The target is sex-regulated protein janus-B from hard ticks (Ixodidae), or possibly one domain of it.

Target sequence: MSECSSLESIPEVKLDNGRFKYVLIKVHDKSDPDRTKLLVRGSASATYHADIYEREMSKIESNAELETECLGGGRIIHNPDCGEIKVFGYSQGYGQADHSKAVEILKRNFPEYTSITWSNEGY

The site includes a target loop running through S91, Q92, G93 and Y94, with K21, Y48 and Y123 nearby. It continues along a helix bearing H49, A50, Y53, E54, M57 and E61 to the strand residues E67 and T68.

Starting minibinder, 66 residues: SEILEKARERLIEIIRKNIENLENILKSGKSDEVIMENIEELLAEFGMQLRVWASRLQERLEEAAQ

A model of the two together, with the target as the first chain:
Amino acid sequence: MSECSSLESIPEVKLDNGRFKYVLIKVHDKSDPDRTKLLVRGSASATYHADIYEREMSKIESNAELETECLGGGRIIHNPDCGEIKVFGYSQGYGQADHSKAVEILKRNFPEYTSITWSNEGY
Amino acid sequence: SEILEKARERLIEIIRKNIENLENILKSGKSDEVIMENIEELLAEFGMQLRVWASRLQERLEEAAQ
């Protein structure tokens, strides 16, 4: 519709509840590569990490000025009842995301949560 | 051309990363069933990466021809 895909309007985080795959996505302006944003995108309905990334890529790159890159993935456990998020694992095809970057973003977006942690262990 | 050169560099990066991931699966020490499941997922995701790579290459070549 009129949902703008300008760099500034793109939400940093979209998650489900429970245990699911996630990807870390970099978005940049083609004319100014220093204008970038990192996104955390998780979906319980995705079979593969690529399903999450390709859907986001298709939406974001409908704006011809923007381009994306998948920086890897993993899994998230999101328990809103306890105010907890755990980020871990990796994508088989895209590799392991920098989970510390994902947690940085998540802490900004869930300041009331009591535990937002990461580990490079697991799948 | 510059478009093709950059596409080649990106393809090599995709292939290198997926080879490393395959090696990690094979060295994981998991059961045979788990190893095969992880290989299947890797191959599915690798295939998707190649399709995106090809689509972006085609788009950039079409833009340059305008």
């Amino acid at each position: 519709m009129s949902e703008c895909s300008s760099l500034e309007s793109i939400p940093e985080v979209k998650l489900d509840n429970g245990r699911f795959k996630y990807v870390l996505i970099k978005v940049h302006d083609k004319s100014d590569p220093d204008r970038t944003k990192l996104l955390v995108r998780g979906s319980a309905s995705a079979t593969y990490h690529a399903d999450i990334y390709e859907r986001e890529m298709s939406k974001i790159e409908s704006n011809a000025e923007l381009e994306t890159e998948c920086l890897g993935g993993g899994r998230i456990i999101h328990n809103p009842d306890c105010g907890e998020i755990k980020v871990f694992g990796y994508s088989q095809g895209y590799g392991q995301a920098d989970h510390s970057k994902a947690v940085e973003i998540l802490k900004r977006n869930f300041p009331e949560y009591t535990s937002i942690t990461w580990s490079n262990e697991g799948y | 051309s510059e478009i093709l050169e950059k596409a080649r560099e990106r393809l090599i990066e995709i292939i290198r990363k997926n080879i490393e991931n395959l090696e990690n699966i094979l060295k994981s020490g998991k059961s045979d069933e788990v190893i095969m499941e992880n290989i299947e997922e890797l191959l599915a995701e690798f295939g998707m990466q190649l399709r995106v790579w090809a689509s972006r290459l085609q788009e950039r070549l079409e833009e340059a021809a305008q």

The binder meets this surface mainly with its second helix. Each mutant is made from, and compared with, the best design so far, called the incumbent. All structures and effects on binding described here are computed predictions, not measurements.

## Mutant 1

What happens when the binder's second helix takes E45N and V52I together?

Prediction: The mutant scores below the starting design. E45 hydrogen-bonds to target H49 and S91 and to the backbone of H49, Q92 and G93, while V52 rests against target M57. The mutant cannot be placed reliably on the target. A shorter, neutral asparagine may fail to sustain that network, but the two mutations are not separated.

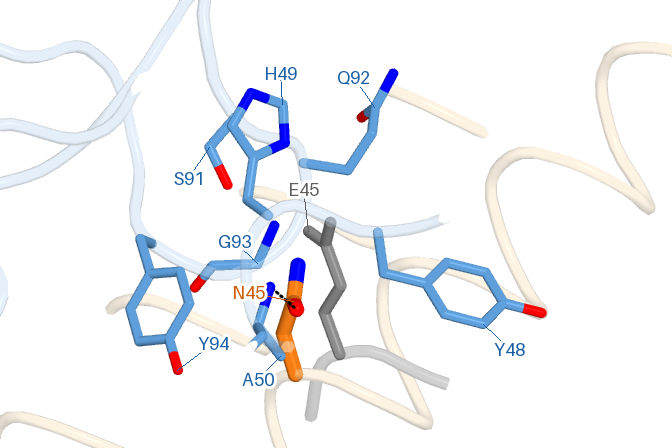
E45N is shown with the old side chain in gray, the new one in orange and target residues, including H49, S91, Q92 and G93, in blue. Only one of the repeated predictions is pictured each time, with dashes for its possible hydrogen bonds; the text follows the consensus of the predictions, so the two can differ.

## Mutant 2

How does V52T fare alone?

Prediction: It is expected to reduce affinity. Threonine resembles valine in shape but replaces a methyl with a hydroxyl, plausibly a poorer partner for the nonpolar target M57. No dependable complex emerges to confirm this.

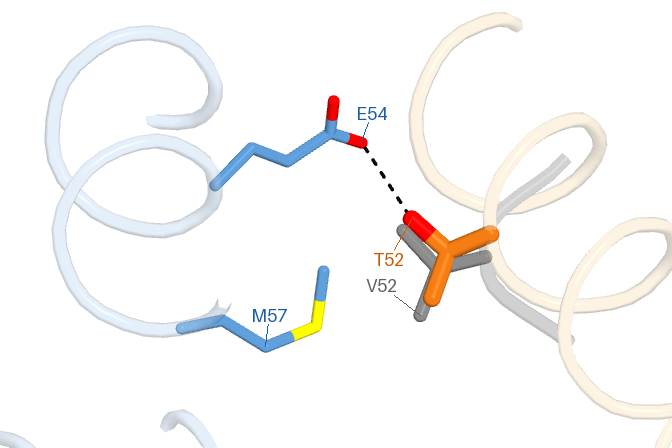
V52T is shown near target E54 and M57.

## Mutant 3

What does M48Q do in the middle of the second helix?

Prediction: It scores about level with the incumbent, which stays. Like methionine, glutamine lies against target A50 and E54, and its amide adds a hydrogen bond to target D51. Elsewhere, binder I25 loses contact with target Q92. The new bond may do little more than replace one with water.

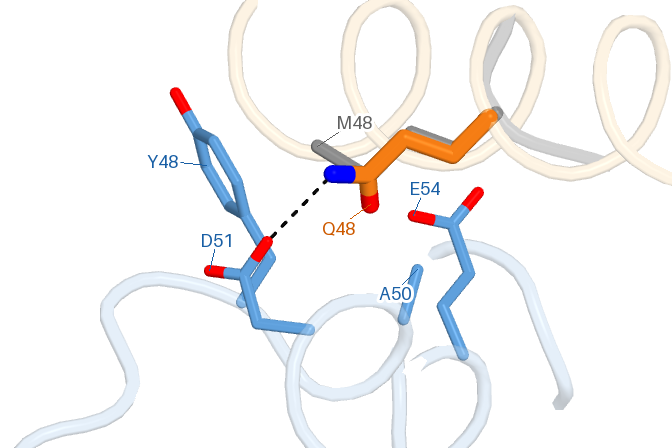
M48Q is shown with target Y48, A50, D51 and E54.

## Mutant 4

What follows from R56P, farther along that helix?

Prediction: By the model, this mutant is less likely to bind. R56 forms a salt bridge with target E61, hydrogen-bonds to Y53 and T68, and lies against E67. Proline lacks arginine's reach and charge and tends to disrupt helices, which may explain why no reliable binding mode is found.

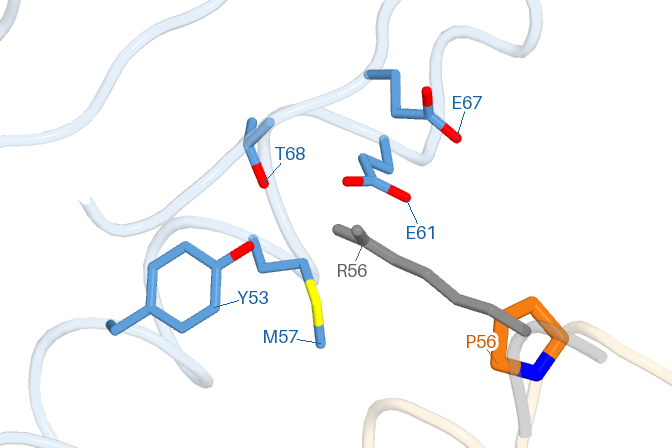
R56P is laid onto the earlier design's pose beside target Y53, E61, E67 and T68.

## Mutant 5

How does K17A, in the first helix, combine with V52F?

Prediction: The pair scores below the incumbent. K17 only grazes target G93 and Y94, whereas V52 sits against target M57. The phenyl ring may fit poorly there, but the mutant's placement is uncertain and neither mutation can take the blame alone.

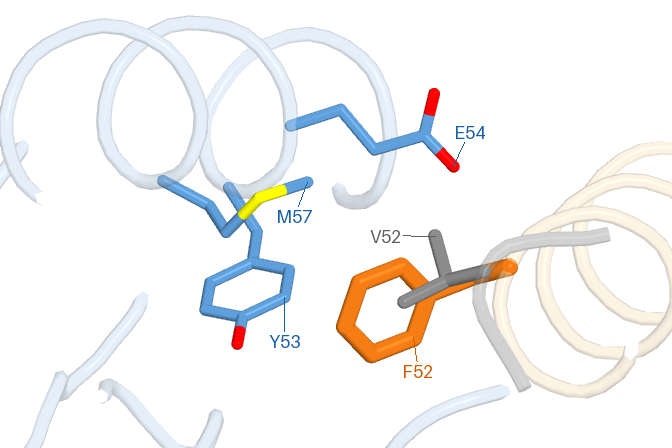
V52F is shown with target Y53, E54 and M57.

## Mutant 6

What is the effect of M48A?

Prediction: It is expected to enhance affinity, and the mutant becomes the incumbent. Methionine presses against target A50 and E54, while alanine only brushes them and Y94. Binder I25 also loses its contact with target Q92, so the contacts do not explain the gain. Perhaps a small, strongly helix-forming residue helps the helix settle onto the site.

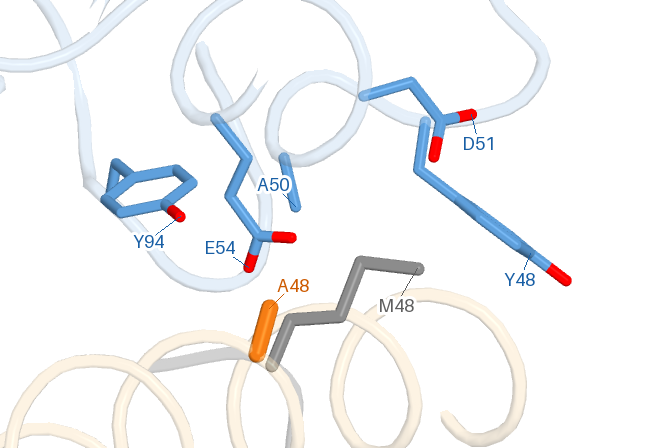
M48A is shown near target A50, E54 and Y94.

## Mutant 7

With A48 carried forward, what does K17T do?

Prediction: Expected affinity is essentially unchanged, and the mutation is not kept. In this incumbent, K17 hydrogen-bonds to the backbone of target Y94. Threonine makes no lasting contact with the target, which suggests that this bond is dispensable.

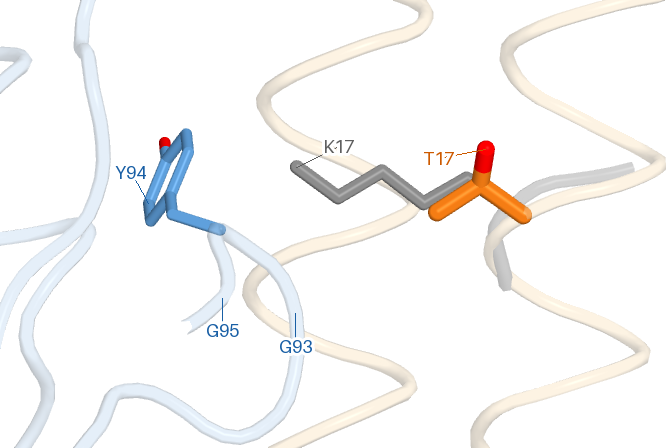
K17T is shown with target G93, Y94 and G95.

## Mutant 8

What happens when K17I accompanies E41S?

Prediction: The mutant scores far below the incumbent. Besides K17's bond to target Y94, it gives up a second-helix glutamate that forms a salt bridge with target K21, hydrogen-bonds to Y123 and nestles against Y48 and Q92. No convincing complex forms in the model. E41S is the likelier cause, though this pair cannot establish that.

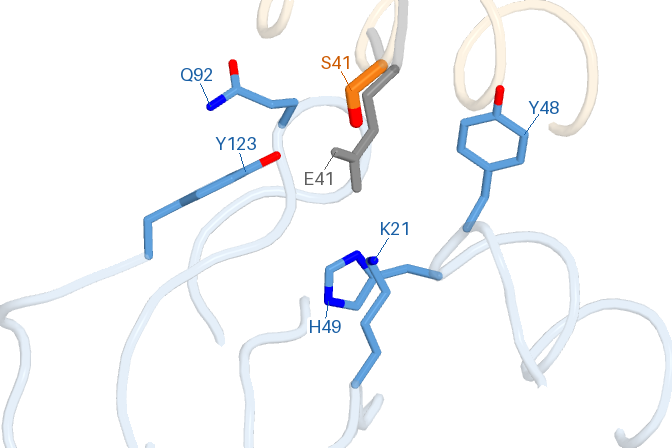
E41S is shown with target K21, Y48, Q92 and Y123.

## Mutant 9

How does K17V compare with the incumbent?

Prediction: It is less likely to bind, by the model. Valine loses the bond to target Y94, while binder E59 gains a salt bridge with target K30. Threonine loses the same bond without penalty, so the contacts leave this decline unexplained.

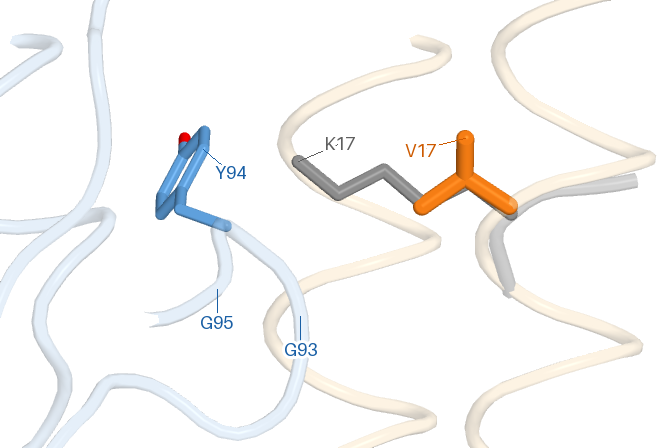
K17V is shown beside target G93, Y94 and G95.

## Mutant 10

What does E41S do by itself?

Prediction: A large reduction in affinity is expected. Serine is uncharged and probably too short to reach target K21 and Y123, and the binder no longer docks reliably. This mutation alone is enough to produce a drop like that of mutant 8.

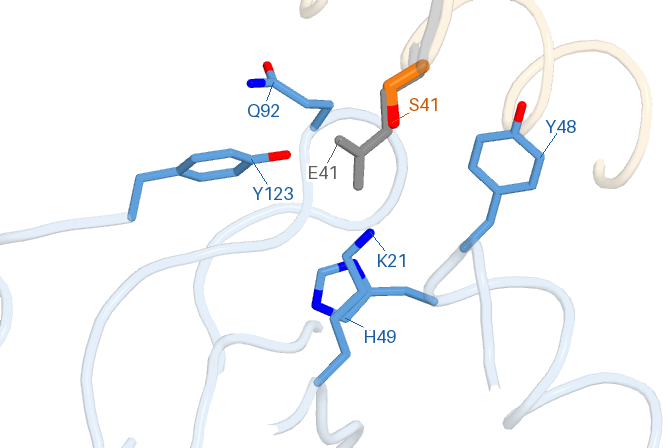
E41S is overlaid on the earlier design's pose near target K21, Y48, Q92 and Y123.

## Mutant 11

What about E41R at the same position?

Prediction: It scores far below the incumbent, with no trustworthy placement. Arginine is long, but it would bring a positive charge toward target K21, where glutamate supplies a negative one. Taken with serine, this suggests that the position needs an acidic group and that length alone is insufficient.

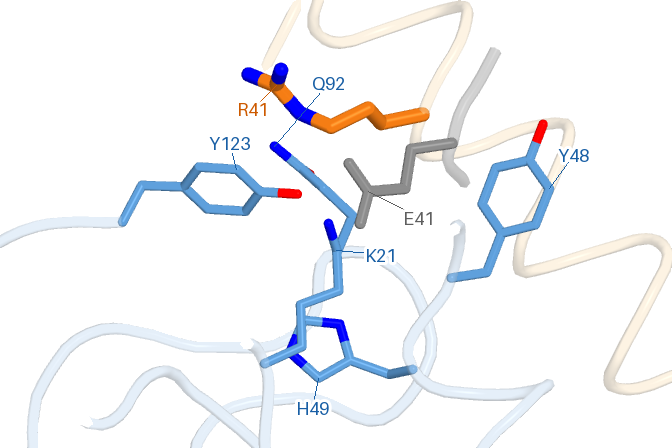
E41R is shown among target K21, Y48, Q92 and Y123.

## Mutant 12

How do E45K and R56Y fare together?

Prediction: By the model, binding becomes much less likely. Lysine cannot accept hydrogen bonds as E45 does around target H49 and S91, and tyrosine cannot replace R56's salt bridges to target E61 and E67. The modelled complex is uncertain, and either loss could contribute.

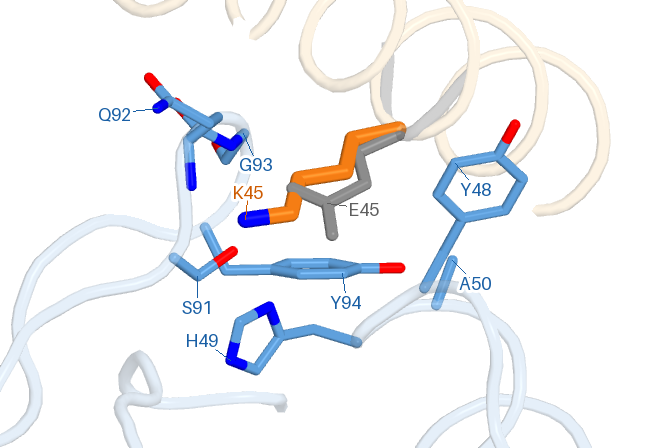
E45K is laid onto the earlier design's pose with target H49, S91, Q92 and G93.

## Mutant 13

What comes of A48I?

Prediction: It is expected to reduce affinity sharply. Alanine just skims target A50, E54 and Y94, and with isoleucine no reliable fit is found. Size alone is an unlikely cause, since methionine and glutamine are both accommodated. Isoleucine branches right beside the backbone, so it may crowd a gap that flexible, unbranched chains can bend away from.

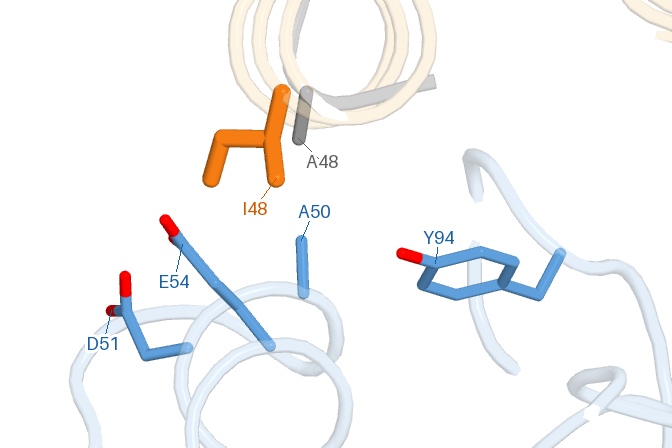
A48I is shown with target A50, D51, E54 and Y94.

## Mutant 14

What happens with the adjacent mutations A44T and E45G?

Prediction: The pair scores far below the incumbent. A44 touches target Y48, and E45 links target H49 with the S91 loop. Glycine removes that linking side chain and may loosen the helix. Without a credible bound structure, threonine's own effect remains unknown.

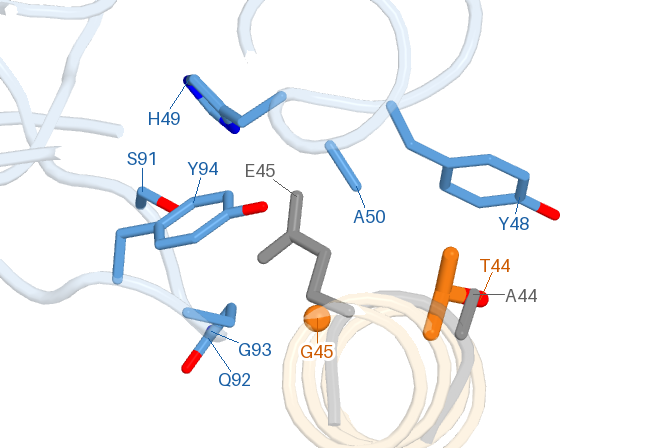
E45G and A44T are shown near target Y48, H49, S91 and Q92.

## Mutant 15

What is the effect of N38D with A44V, both in the second helix?

Prediction: This mutant scores far above the incumbent and replaces it. D38 keeps asparagine's hydrogen bond and packing with target Q92, and V44 still meets target Y48. Binder E40 now lies against and hydrogen-bonds to that tyrosine, and binder E59 gains a salt bridge to target K30. Valine may cover the aromatic ring better, and aspartate may accept a stronger hydrogen bond, but the credit belongs to the pair.

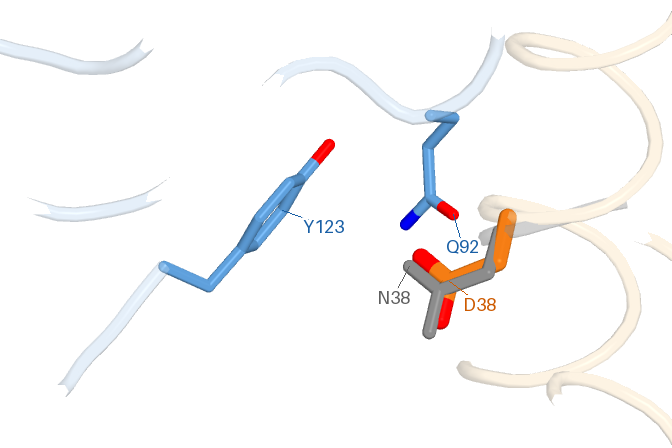
N38D is shown with target Q92 and Y123.

## Mutant 16

With D38, V44 and A48 in place, how do Q49M and V52Y fare?

Prediction: They are expected to reduce affinity. M49 rests against target G93 and Y94 but loses glutamine's hydrogen bond to the G93 backbone. Y52 keeps the contact with target M57 and adds hydrogen bonds to E61 and the T68 backbone. The lost bond may outweigh these additions, or tyrosine may compete with binder R56, which uses the same partners.

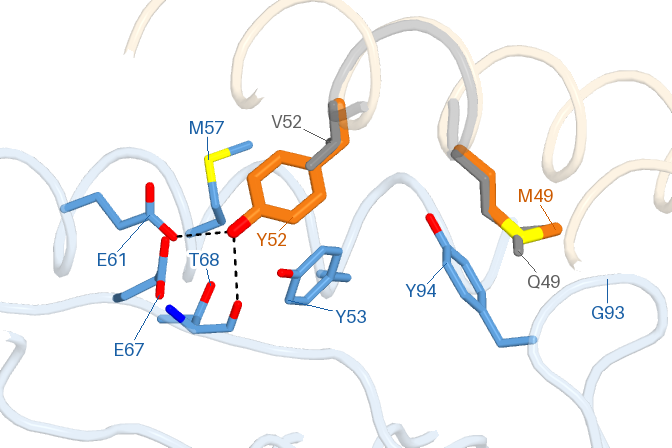
V52Y and Q49M are shown with target M57, E61, T68, G93 and Y94.

## Mutant 17

What follows from E45D and R56G?

Prediction: The mutant is much less likely to bind, by the model, and has no well-defined position on the target. Aspartate keeps E45's charge but may fall short of target H49, S91 and G93. Glycine removes the side chain that pairs with target E61 and E67. How the loss divides between them is unknown.

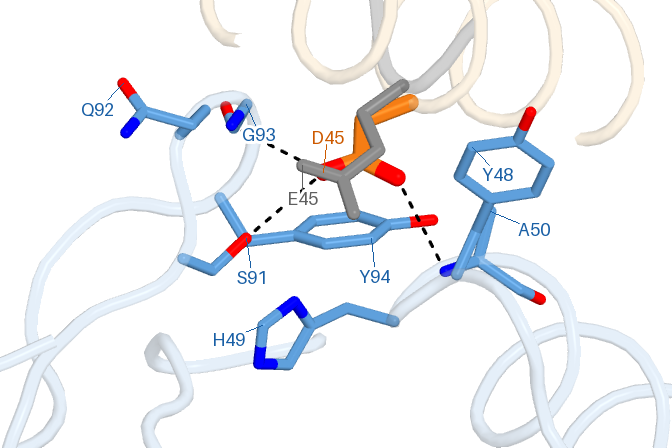
E45D is shown beside target H49, S91, Q92 and G93.

## Mutant 18

How does N24R, in the first helix, combine with V52T?

Prediction: The pair scores above the incumbent, and both mutations are kept. N24 has no stable contact, whereas arginine reaches target Y90 and hydrogen-bonds to the side chain and backbone of Q92. Binder N21 gains a bond to the backbone of target G93. T52 only grazes target Y53 and M57, giving up valine's closer packing. Since V52T alone scores below the starting design, R24 is the plausible source of the gain, but the background differs and N24R is not tested alone.

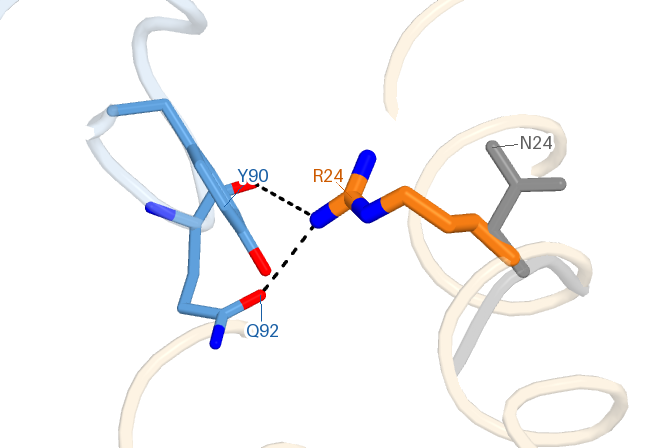
N24R is shown with target Y90 and Q92.

## Mutant 19

What do R24M and E45P do together?

Prediction: They are expected to reduce affinity greatly, so the incumbent stays. Methionine cannot reproduce R24's hydrogen bonds to target Q92. Proline removes the carboxylate that engages target H49 and the S91 loop, and it may kink the helix. No dependable structure is available to help separate these effects.

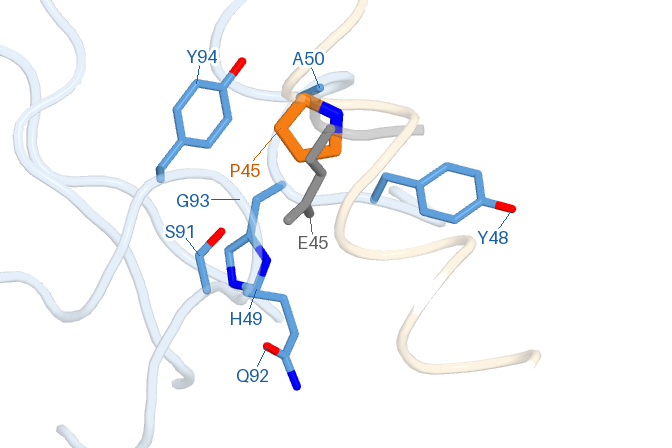
E45P is shown near target H49, S91, Q92 and G93.

## The resulting design

The best design is mutant 18, which carries N24R, N38D, A44V, M48A and V52T. It scores far above the starting design, and its interface is predicted with confidence.

Final sequence: SEILEKARERLIEIIRKNIENLERILKSGKSDEVIMEDIEELLVEFGAQLRTWASRLQERLEEAAQ

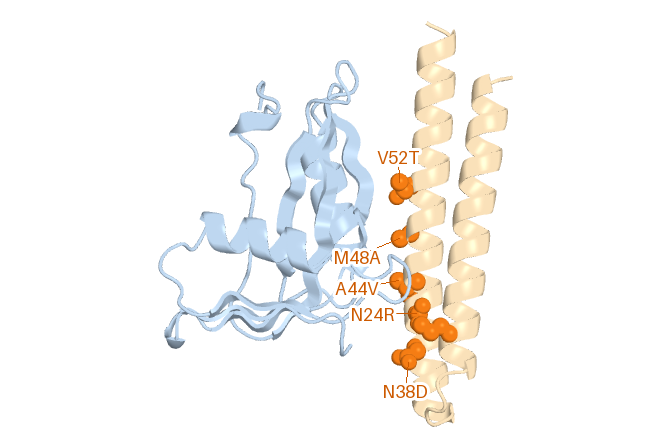
The whole final complex shows the target in pale blue and the binder in pale orange, with side chains that differ from the start as orange spheres.

## What this target wants

The predictions favor a helix that presents glutamates at binder positions 41 and 45. E41 pairs with target K21 and Y123, and both serine and arginine there bring large predicted losses. E45 bonds to target H49 and the S91 loop. Every mutant replacing it scores lower, although each also carries another mutation. Farther along, the model favors binder R56 facing the acidic target residues E61 and E67.

Between these charged anchors, fit appears to matter more than added contacts. Alanine is the preferred residue among those tried at binder position 48. Binder V44 against target Y48 is favored together with binder D38 at target Q92. The target's Q92 and G93 also receive hydrogen bonds from binder N21, R24 and Q49 in the best design. Binder position 52 suits valine, with threonine acceptable alongside R24.

The predictions argue against removing or reversing the anchor charges, and against proline at binder position 56, isoleucine at 48 and valine at 17. Aromatic residues at 52 and glycine in the contact helix also look unfavorable, though that evidence comes only from paired mutations.